# Editing a minibinder against an EAL domain-containing protein

The binder covers a largely helical surface of its target, an EAL domain-containing protein: a stretch near the N-terminus, neighbouring helices and loops, and the C-terminal tail. All structures and outcomes here are computed predictions, untested by experiment.

Target sequence: MYTVLPSPLLHAITGLRFQPLVDLHSGQAVAHEVLVEIHNVNLDALFASLPTRSALQIFFWQANTLLQMPDKGQYWLNLPADQLLDAKAIDLLLALRHQQRLTIEIQDPLTVTRMSAAEQRGIHHALLQLKGAGWKIWLDDLTQELADDYARLALPVDGIKLDRSELSSPARFDTLVHFVREKIARAVVVEGIETAQDLQRACASGARFGQGFLWPESRIDASVTV

Starting binder, 89 residues: GLKTKLVFLGGRWYPVTYPASLQPEYQRAFAFFADVDAFLKDEEATIAEMEFVIAYLEQKIRETRNPQLRRVYEAARRLVREKLARRRQ

Computed backbone of the complex, before any changes:
Amino acid sequence: MYTVLPSPLLHAITGLRFQPLVDLHSGQAVAHEVLVEIHNVNLDALFASLPTRSALQIFFWQANTLLQMPDKGQYWLNLPADQLLDAKAIDLLLALRHQQRLTIEIQDPLTVTRMSAAEQRGIHHALLQLKGAGWKIWLDDLTQELADDYARLALPVDGIKLDRSELSSPARFDTLVHFVREKIARAVVVEGIETAQDLQRACASGARFGQGFLWPESRIDASVTV
Amino acid sequence: GLKTKLVFLGGRWYPVTYPASLQPEYQRAFAFFADVDAFLKDEEATIAEMEFVIAYLEQKIRETRNPQLRRVYEAARRLVREKLARRRQ
Repeated sequence: MYTVLPSPLLHAITGLRFQPLVDLHSGQAVAHEVLVEIHNVNLDALFASLPTRSALQIFFWQANTLLQMPDKGQYWLNLPADQLLDAKAIDLLLALRHQQRLTIEIQDPLTVTRMSAAEQRGIHHALLQLKGAGWKIWLDDLTQELADDYARLALPVDGIKLDRSELSSPARFDTLVHFVREKIARAVVVEGIETAQDLQRACASGARFGQGFLWPESRIDASVTV
Repeated sequence: GLKTKLVFLGGRWYPVTYPASLQPEYQRAFAFFADVDAFLKDEEATIAEMEFVIAYLEQKIRETRNPQLRRVYEAARRLVREKLARRRQ
């Protein structure tokens, strides 16, 4: 059994941020992507420099914190793809009583395409185990360049989030959404929606959900408790 | 009133006396020191993790007014710096 070791890094967390995921047909938020708040650091730079086990520690802290809240919200939590090959990480995820309120958003799709065939089969097996335990699984940051690889990999995911850079390529954006829906996963999130024009592009594409600065994030105070 | 906690860190005990009205703030600090103590024993700790923890400790040393509490933060910084130095050898 793998136990996530205590980390002093978690004590730097001052809150949780909630970024809405919006159903493009209804205009209503159906879930929130959850990120940590740490003051006086660039979070993108911090997470680029830290090992993936730190992301796992943050994942479980977020999960436990959210599951103790009285609300019944739907929350999406980020997990680095390489953790799917760590049997101890999988054991912890299978033991977590997520109450149908948590979704795993898998990060680093390029990394999976660089893995050996045996490792890719391991990813597939881990995802089947997690889905059997009731986890919803989404893949983050898919690009046009990776689409053929993910059609071949045929990972059992519930949906795909397209990288924000794809929205700015209008000629091929609709083609990519159709390809993903037909060959990879039926549900698509479009990221990077900031303007009414972006929203119209996302809606016209056949994507189901959207995310971006058009819908403001919210936050709560949260810290490691004793 | 005043309370005193004996904080265990790096094999030593440090007394910290604090106002009872501030107990939640101090209990968070005590939990942090317990996590640092476990971190010091963690052979998988990375250079990036140690550097982040040292930077956080430097911030806490600057903002802490209680001399006894600051002393524990300073001890934690020394111990993590020693761990980092051993890793780089």

Each mutant is made from the running best and compared with it. Edited residues always belong to the binder.

## 1. Arg28Tyr, Phe39Ile

In the first helix, Arg28 grazes the target's His11 and tail, and Phe39 rests on target Pro8. Which way, if any, would these edits move binding?

Sharply downward, by prediction. No reliable pose emerges, and neither edit can be blamed individually.

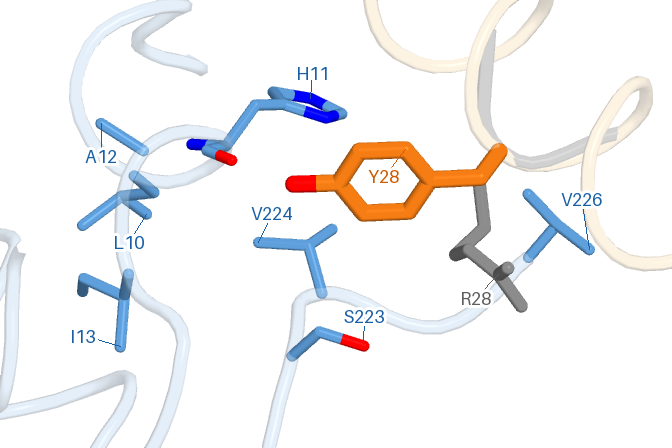
Arg28Tyr overlaid on the earlier pose near His11, Val224 and Val226, with the old side chain gray, the new orange and target residues blue. The close-ups each come from a single predicted structure, whose polar contacts are dashed; the description keeps to bonds found in a majority of the models.

## 2. Phe32Tyr

Phe32, also in the first helix, lies against target Pro8 and His11. Keep this edit, cut it, or stay indifferent?

Cut; predicted binding worsens greatly. The complex has no dependable pose, suggesting that this snug site cannot accommodate an added hydroxyl.

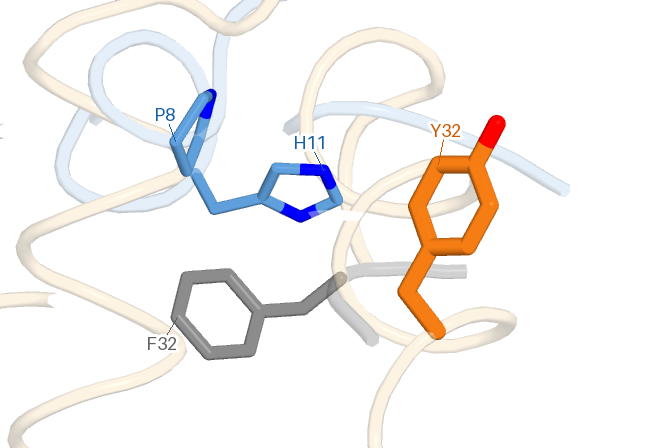
Phe32Tyr overlaid on the earlier pose beside target Pro8 and His11.

## 3. Leu6Glu, Thr46Ser

Leu6, on a strand, makes no lasting target contact; Thr46, in a loop, brushes target Pro51 and Arg53. Do these edits make a weaker binder?

Stronger, in fact, by prediction, and both carry forward. Glu6 stays off the interface and Ser46 only skims target Ser49 and Pro51, so contacts leave the gain unexplained.

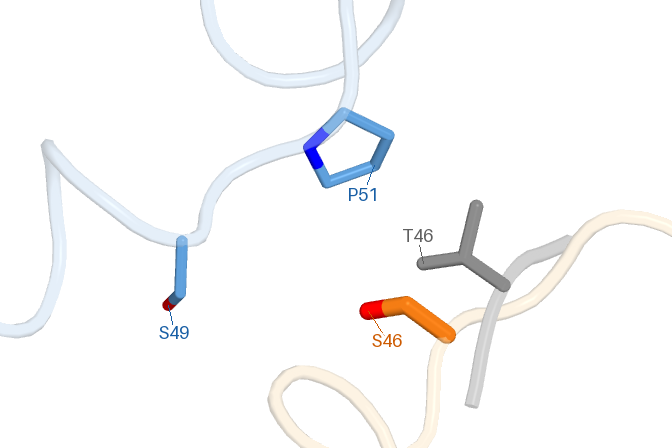
Thr46Ser near target Ser49 and Pro51.

## 4. Asp35Ser, Glu44Leu, Phe52Gln

Asp35 touches target Pro6 and Pro8 and hydrogen-bonds to His11. Glu44 grazes target Arg53. Phe52, in the second helix, nestles among target Leu9, Ala12, Ile38, Val41 and Leu46. Should binding stay intact or change?

It is predicted to change, much for the worse. Ser35 loses the hydrogen bond, and polar Gln52 hardly engages the greasy patch. Either loss could be responsible.

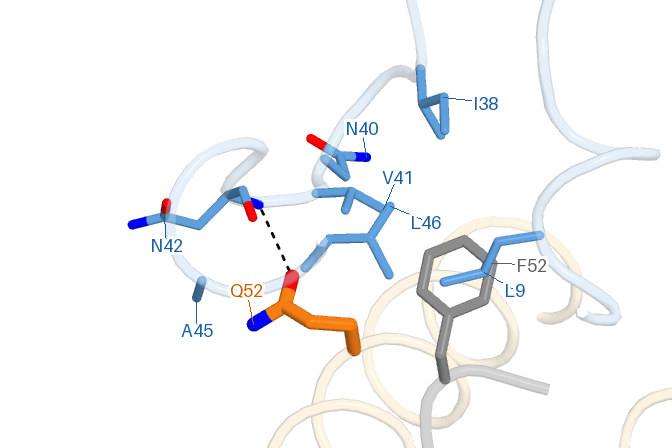
Phe52Gln among target Leu9, Ile38, Val41 and Leu46.

## 5. Glu49Ile

From the second helix, Glu49 touches target Leu9 and Pro51, forms a salt bridge with Arg53 and hydrogen-bonds to Ser54. Is this mutant worse than the running best?

Yes, far worse in the model, with no credible pose. Isoleucine can make neither polar interaction, which probably explains the drop.

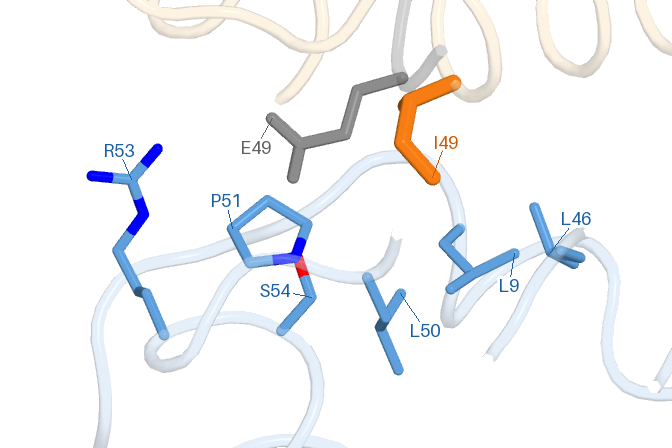
Glu49Ile near target Pro51, Arg53 and Ser54.

## 6. Gln27Trp, Asp42His, Phe52Asp

Gln27 brushes target Val226, the loop residue Asp42 pairs with target Arg53, and Phe52 occupies the hydrophobic patch. In what direction would binding move?

Steeply downward, the prediction says, and the pose is uncertain. Removing a salt bridge and putting charge against nonpolar residues are both plausible causes.

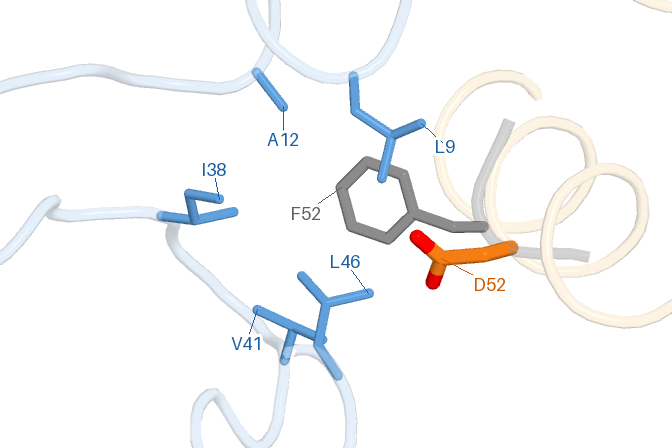
Phe52Asp overlaid on the earlier pose near target Leu9, Ala12 and Leu46.

## 7. Arg28Tyr, Glu49Ala

Arg28 now leans on target Val226, while Glu49 holds target Arg53 and Ser54. Keep, cut or indifferent?

Cut; modelled binding falls heavily, without a trustworthy pose. Losing the carboxylate may suffice, although Tyr28 also appeared in mutant 1.

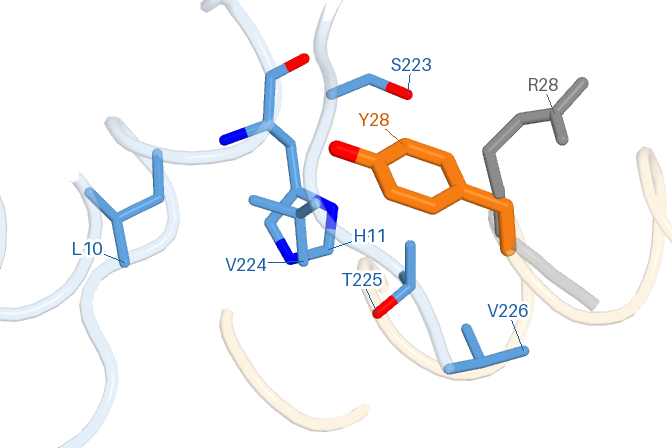
Arg28Tyr overlaid on the earlier pose near target His11 and Val226.

## 8. Gln27Arg, Ala45Arg, Glu49Gly

Gln27 skims target Val226; Ala45 grazes target Arg53, Glu49's salt-bridge partner. Is this a weaker binder?

Yes, much weaker by prediction, with no convincing pose. Glycine removes the bridge and may loosen the helix, while Arg45 could repel the target's arginine.

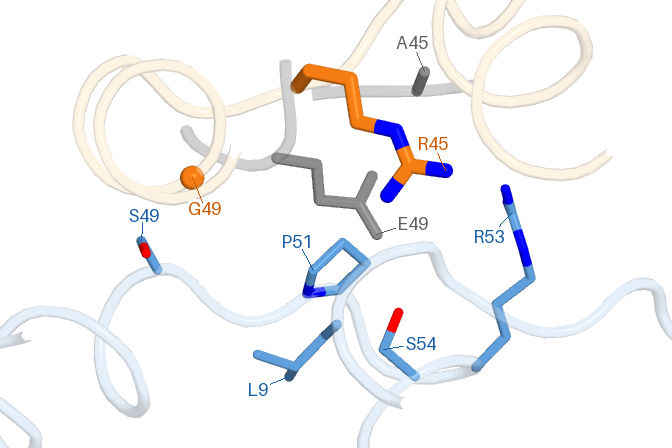
Glu49Gly and Ala45Arg near target Pro51, Arg53 and Ser54.

## 9. Tyr56Leu

Tyr56, in the second helix, contacts target His11 and Ala12 and hydrogen-bonds to the His11 backbone. Would the edit leave binding intact?

Predicted binding changes greatly for the better, and Leu56 joins the running best. It contacts just target Ala12, while binder Asp35 and Ala48 reach target Ser7 and Leu50, respectively. A smaller side chain may let the helices seat better, outweighing the lost hydrogen bond.

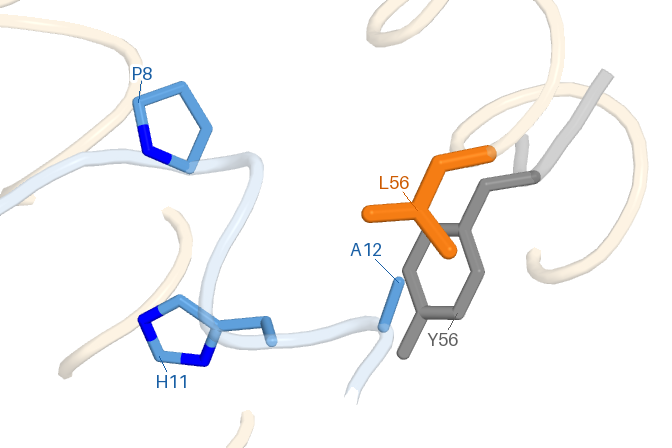
Tyr56Leu beside target Pro8, His11 and Ala12.

## 10. Gln23Ala, Arg28Lys, Ser46Thr

Gln23 has no persistent target contact, Arg28 rests on target Val224, and Ser46 on target Pro51. Is this mutant worse than the running best?

No, their predictions are comparable, and the running best stands. Lys28 keeps the charge with lighter tail contact, and Thr46 still meets Pro51, so the chemistry changes little.

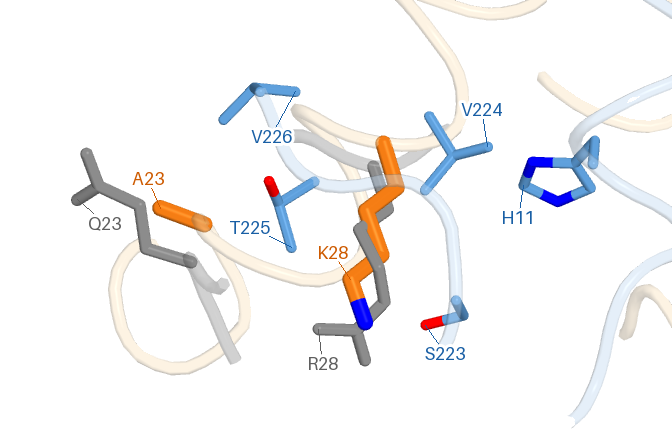
Arg28Lys and Gln23Ala, with target His11 and Ser223 through Val226.

## 11. Ala31Ser

Ala31, in the first helix, lightly touches target His11 and Val226. Which way would binding go?

Neither; predicted binding stays put, and the edit is set aside. Ser31 grazes only His11, suggesting that either small residue fits this edge.

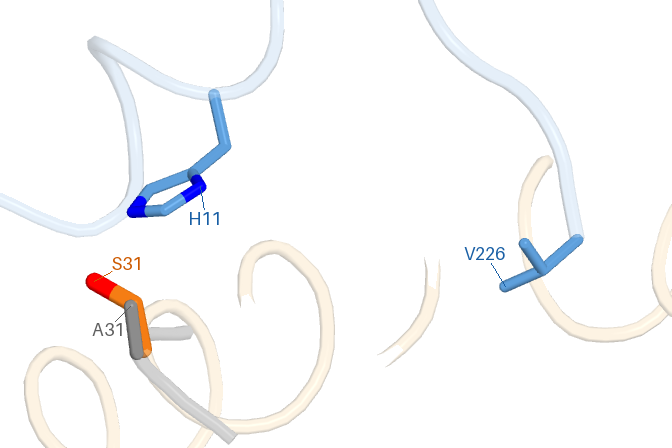
Ala31Ser near target His11 and Val226.

## 12. Phe32Tyr, Val53Ile

Phe32 and the second helix's Val53 both press on target Pro8, with Phe32 also against His11. What is the call: keep, cut or indifferent?

Cut; computed binding is far poorer. Both retain their partners, but binder Glu49 loses its hydrogen bond to target Ser54. Given mutant 2, Tyr32 is the likelier cause.

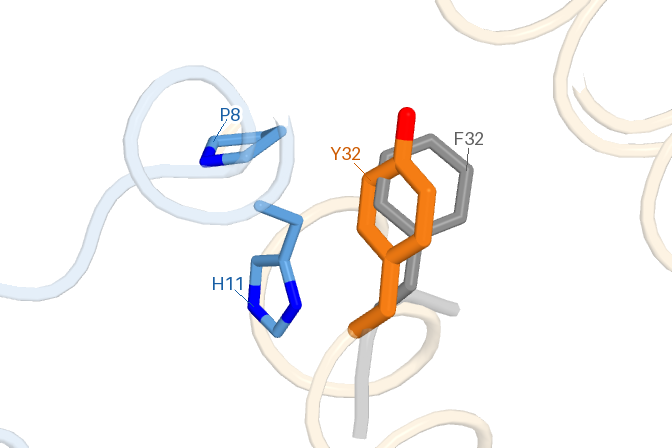
Phe32Tyr against target Pro8 and His11.

## 13. Glu44Lys, Leu56Phe

Glu44 brushes target Arg53 from the loop, and Leu56 sits on target Ala12. Do these edits weaken the binder?

Yes, markedly, in the model. Lys44 makes a backbone hydrogen bond to Arg53, and Phe56 adds contact with target His11. Despite these additions, like charges may repel, or a ring at 56 may again fit less well.

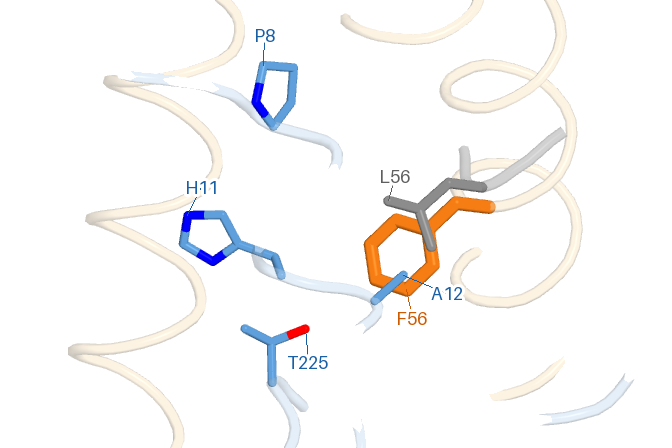
Leu56Phe near target Pro8, His11 and Ala12.

## 14. Phe32Met, Gln59Met

Phe32 covers target Pro8 and His11; Gln59, in the second helix, has no regular partner. Should we expect a change in binding?

Yes, a predicted change for the worse. Met59 reaches target Asn40 and Leu43, but Met32 loses Pro8. A flexible chain probably covers proline less well than a flat ring.

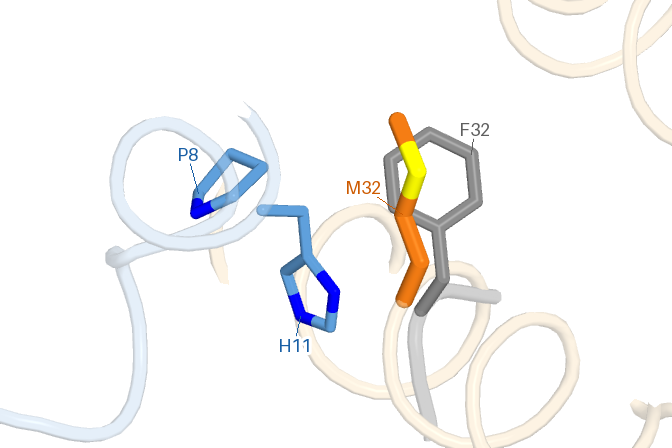
Phe32Met near target Pro8 and His11.

## 15. Phe39Met, Asp42Gly, Ser46Ala

Phe39 lies on target Pro8, Asp42 bridges to target Arg53, and Ser46 meets target Pro51. Does this mutant bind worse than the running best?

Yes, the prediction is worse. Met39 and Ala46 keep their partners, but Gly42 gives up the salt bridge, a plausible though unisolated cause.

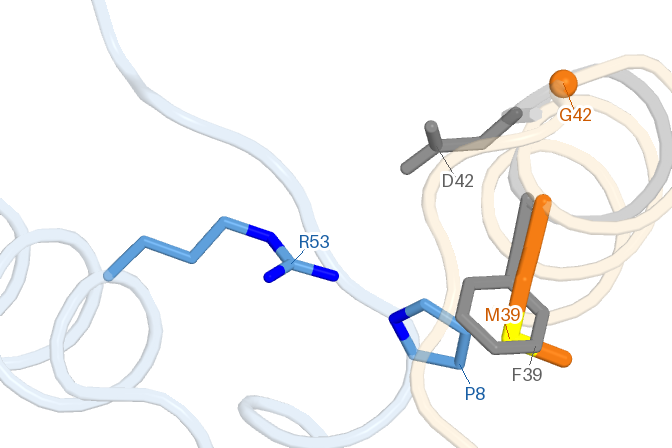
Phe39Met and Asp42Gly, with target Pro8 and Arg53.

## 16. Lys5His, Ala31Ser, Arg87Ala

Lys5, on the strand, and Arg87, in the third helix, lack stable target contacts; Ala31 skims target His11 and Val226. Where would binding move, if at all?

Upward, by prediction, and all three carry forward. His5 and Ala87 remain off the interface, and Ser31 grazes His11. Binder Phe52 gains target Leu43, Phe47 and Leu50, but it also did so in mutants 10 and 14 without overall improvement. Since Ser31 alone was neutral, the distant edits may contribute, perhaps by reducing positive charge.

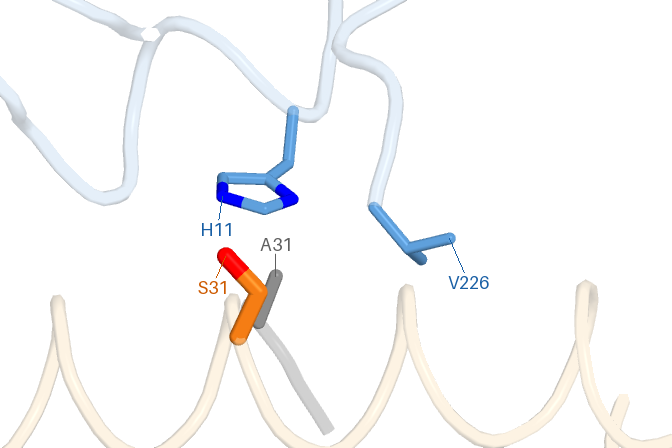
Ala31Ser beside target His11 and Val226.

## 17. Ser46Thr, Leu56Tyr, Gln59Met

Ser46 brushes target Pro51, Leu56 now contacts target His11, Ala12 and Leu43, and Gln59 hydrogen-bonds to target Asn40. Keep, cut or indifferent?

Cut; predicted binding worsens. Thr46 settles on Pro51 and Tyr56 keeps leucine's partners, while Met59 trades the hydrogen bond for packing on Asn40 and Leu43. That trade or the restored ring could explain it.

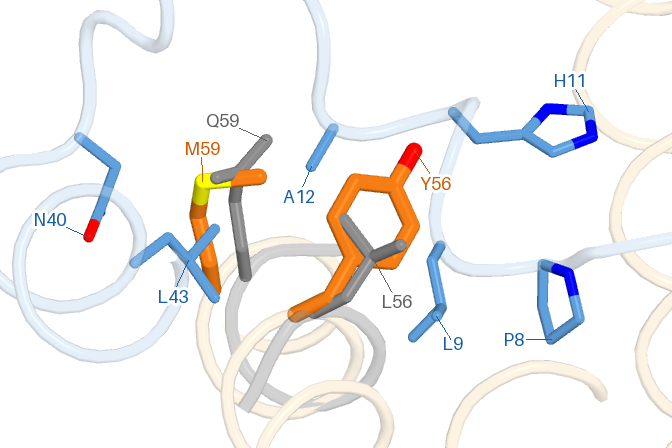
Leu56Tyr and Gln59Met near target His11, Ala12, Asn40 and Leu43.

## 18. Phe39Leu, Arg62Lys

Phe39 rests on target Pro8, and Arg62, in the second helix, grazes target Asn40. Is the result a weaker binder?

Yes, far weaker as modelled. Leu39 still touches Pro8, Lys62 loses Asn40, and binder Phe52 slips off target Leu43 and Phe47. The ring at 39 may help position the interface, though neither edit is isolated.

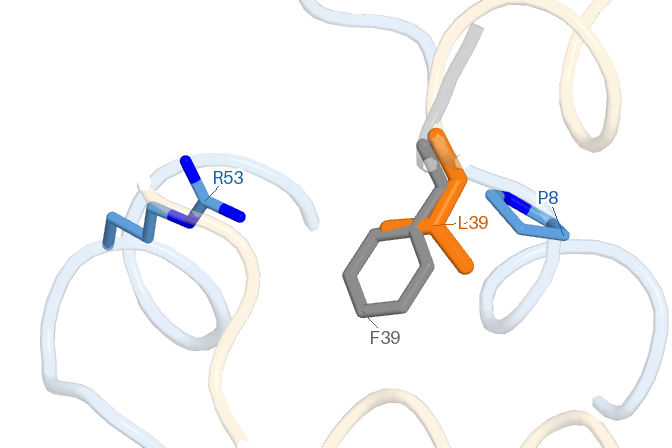
Phe39Leu, with target Pro8 and Arg53.

## What this target wants

The overall best is mutant 16, with a confidently modelled interface and far better predicted binding than the start. It carries Lys5His, Leu6Glu, Ala31Ser, Thr46Ser, Tyr56Leu and Arg87Ala.

Final binder: GLKTHEVFLGGRWYPVTYPASLQPEYQRAFSFFADVDAFLKDEEASIAEMEFVIALLEQKIRETRNPQLRRVYEAARRLVREKLARARQ

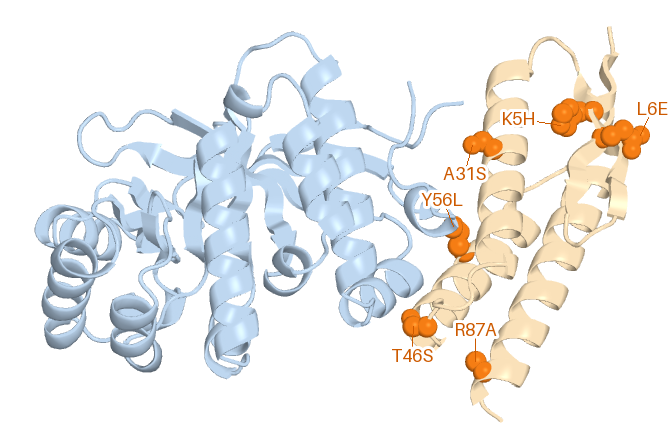
The final complex, target pale blue and binder pale orange, with side chains that differ from the start as orange spheres.

The predictions favor hydrophobic cover for target Pro8, supplied by binder Phe32, Val36, Phe39 and Val53, and a large nonpolar residue, Phe52, against the target's Leu9 and Leu46 patch. At binder position 56, beside target Ala12, they prefer leucine to an aromatic ring.

Around this core they favor polar partners: binder Glu49 and Asp42 for target Arg53, Asp35 for target His11, and possibly Gln59 for target Asn40. Binder position 31 accepts alanine or serine.

The clearest things to avoid, according to the predictions, are tyrosine at binder position 32 and loss of the acid at 49. Replacing Phe39, Asp42 or Phe52 also looks unfavorable, although those edits were only tried alongside others.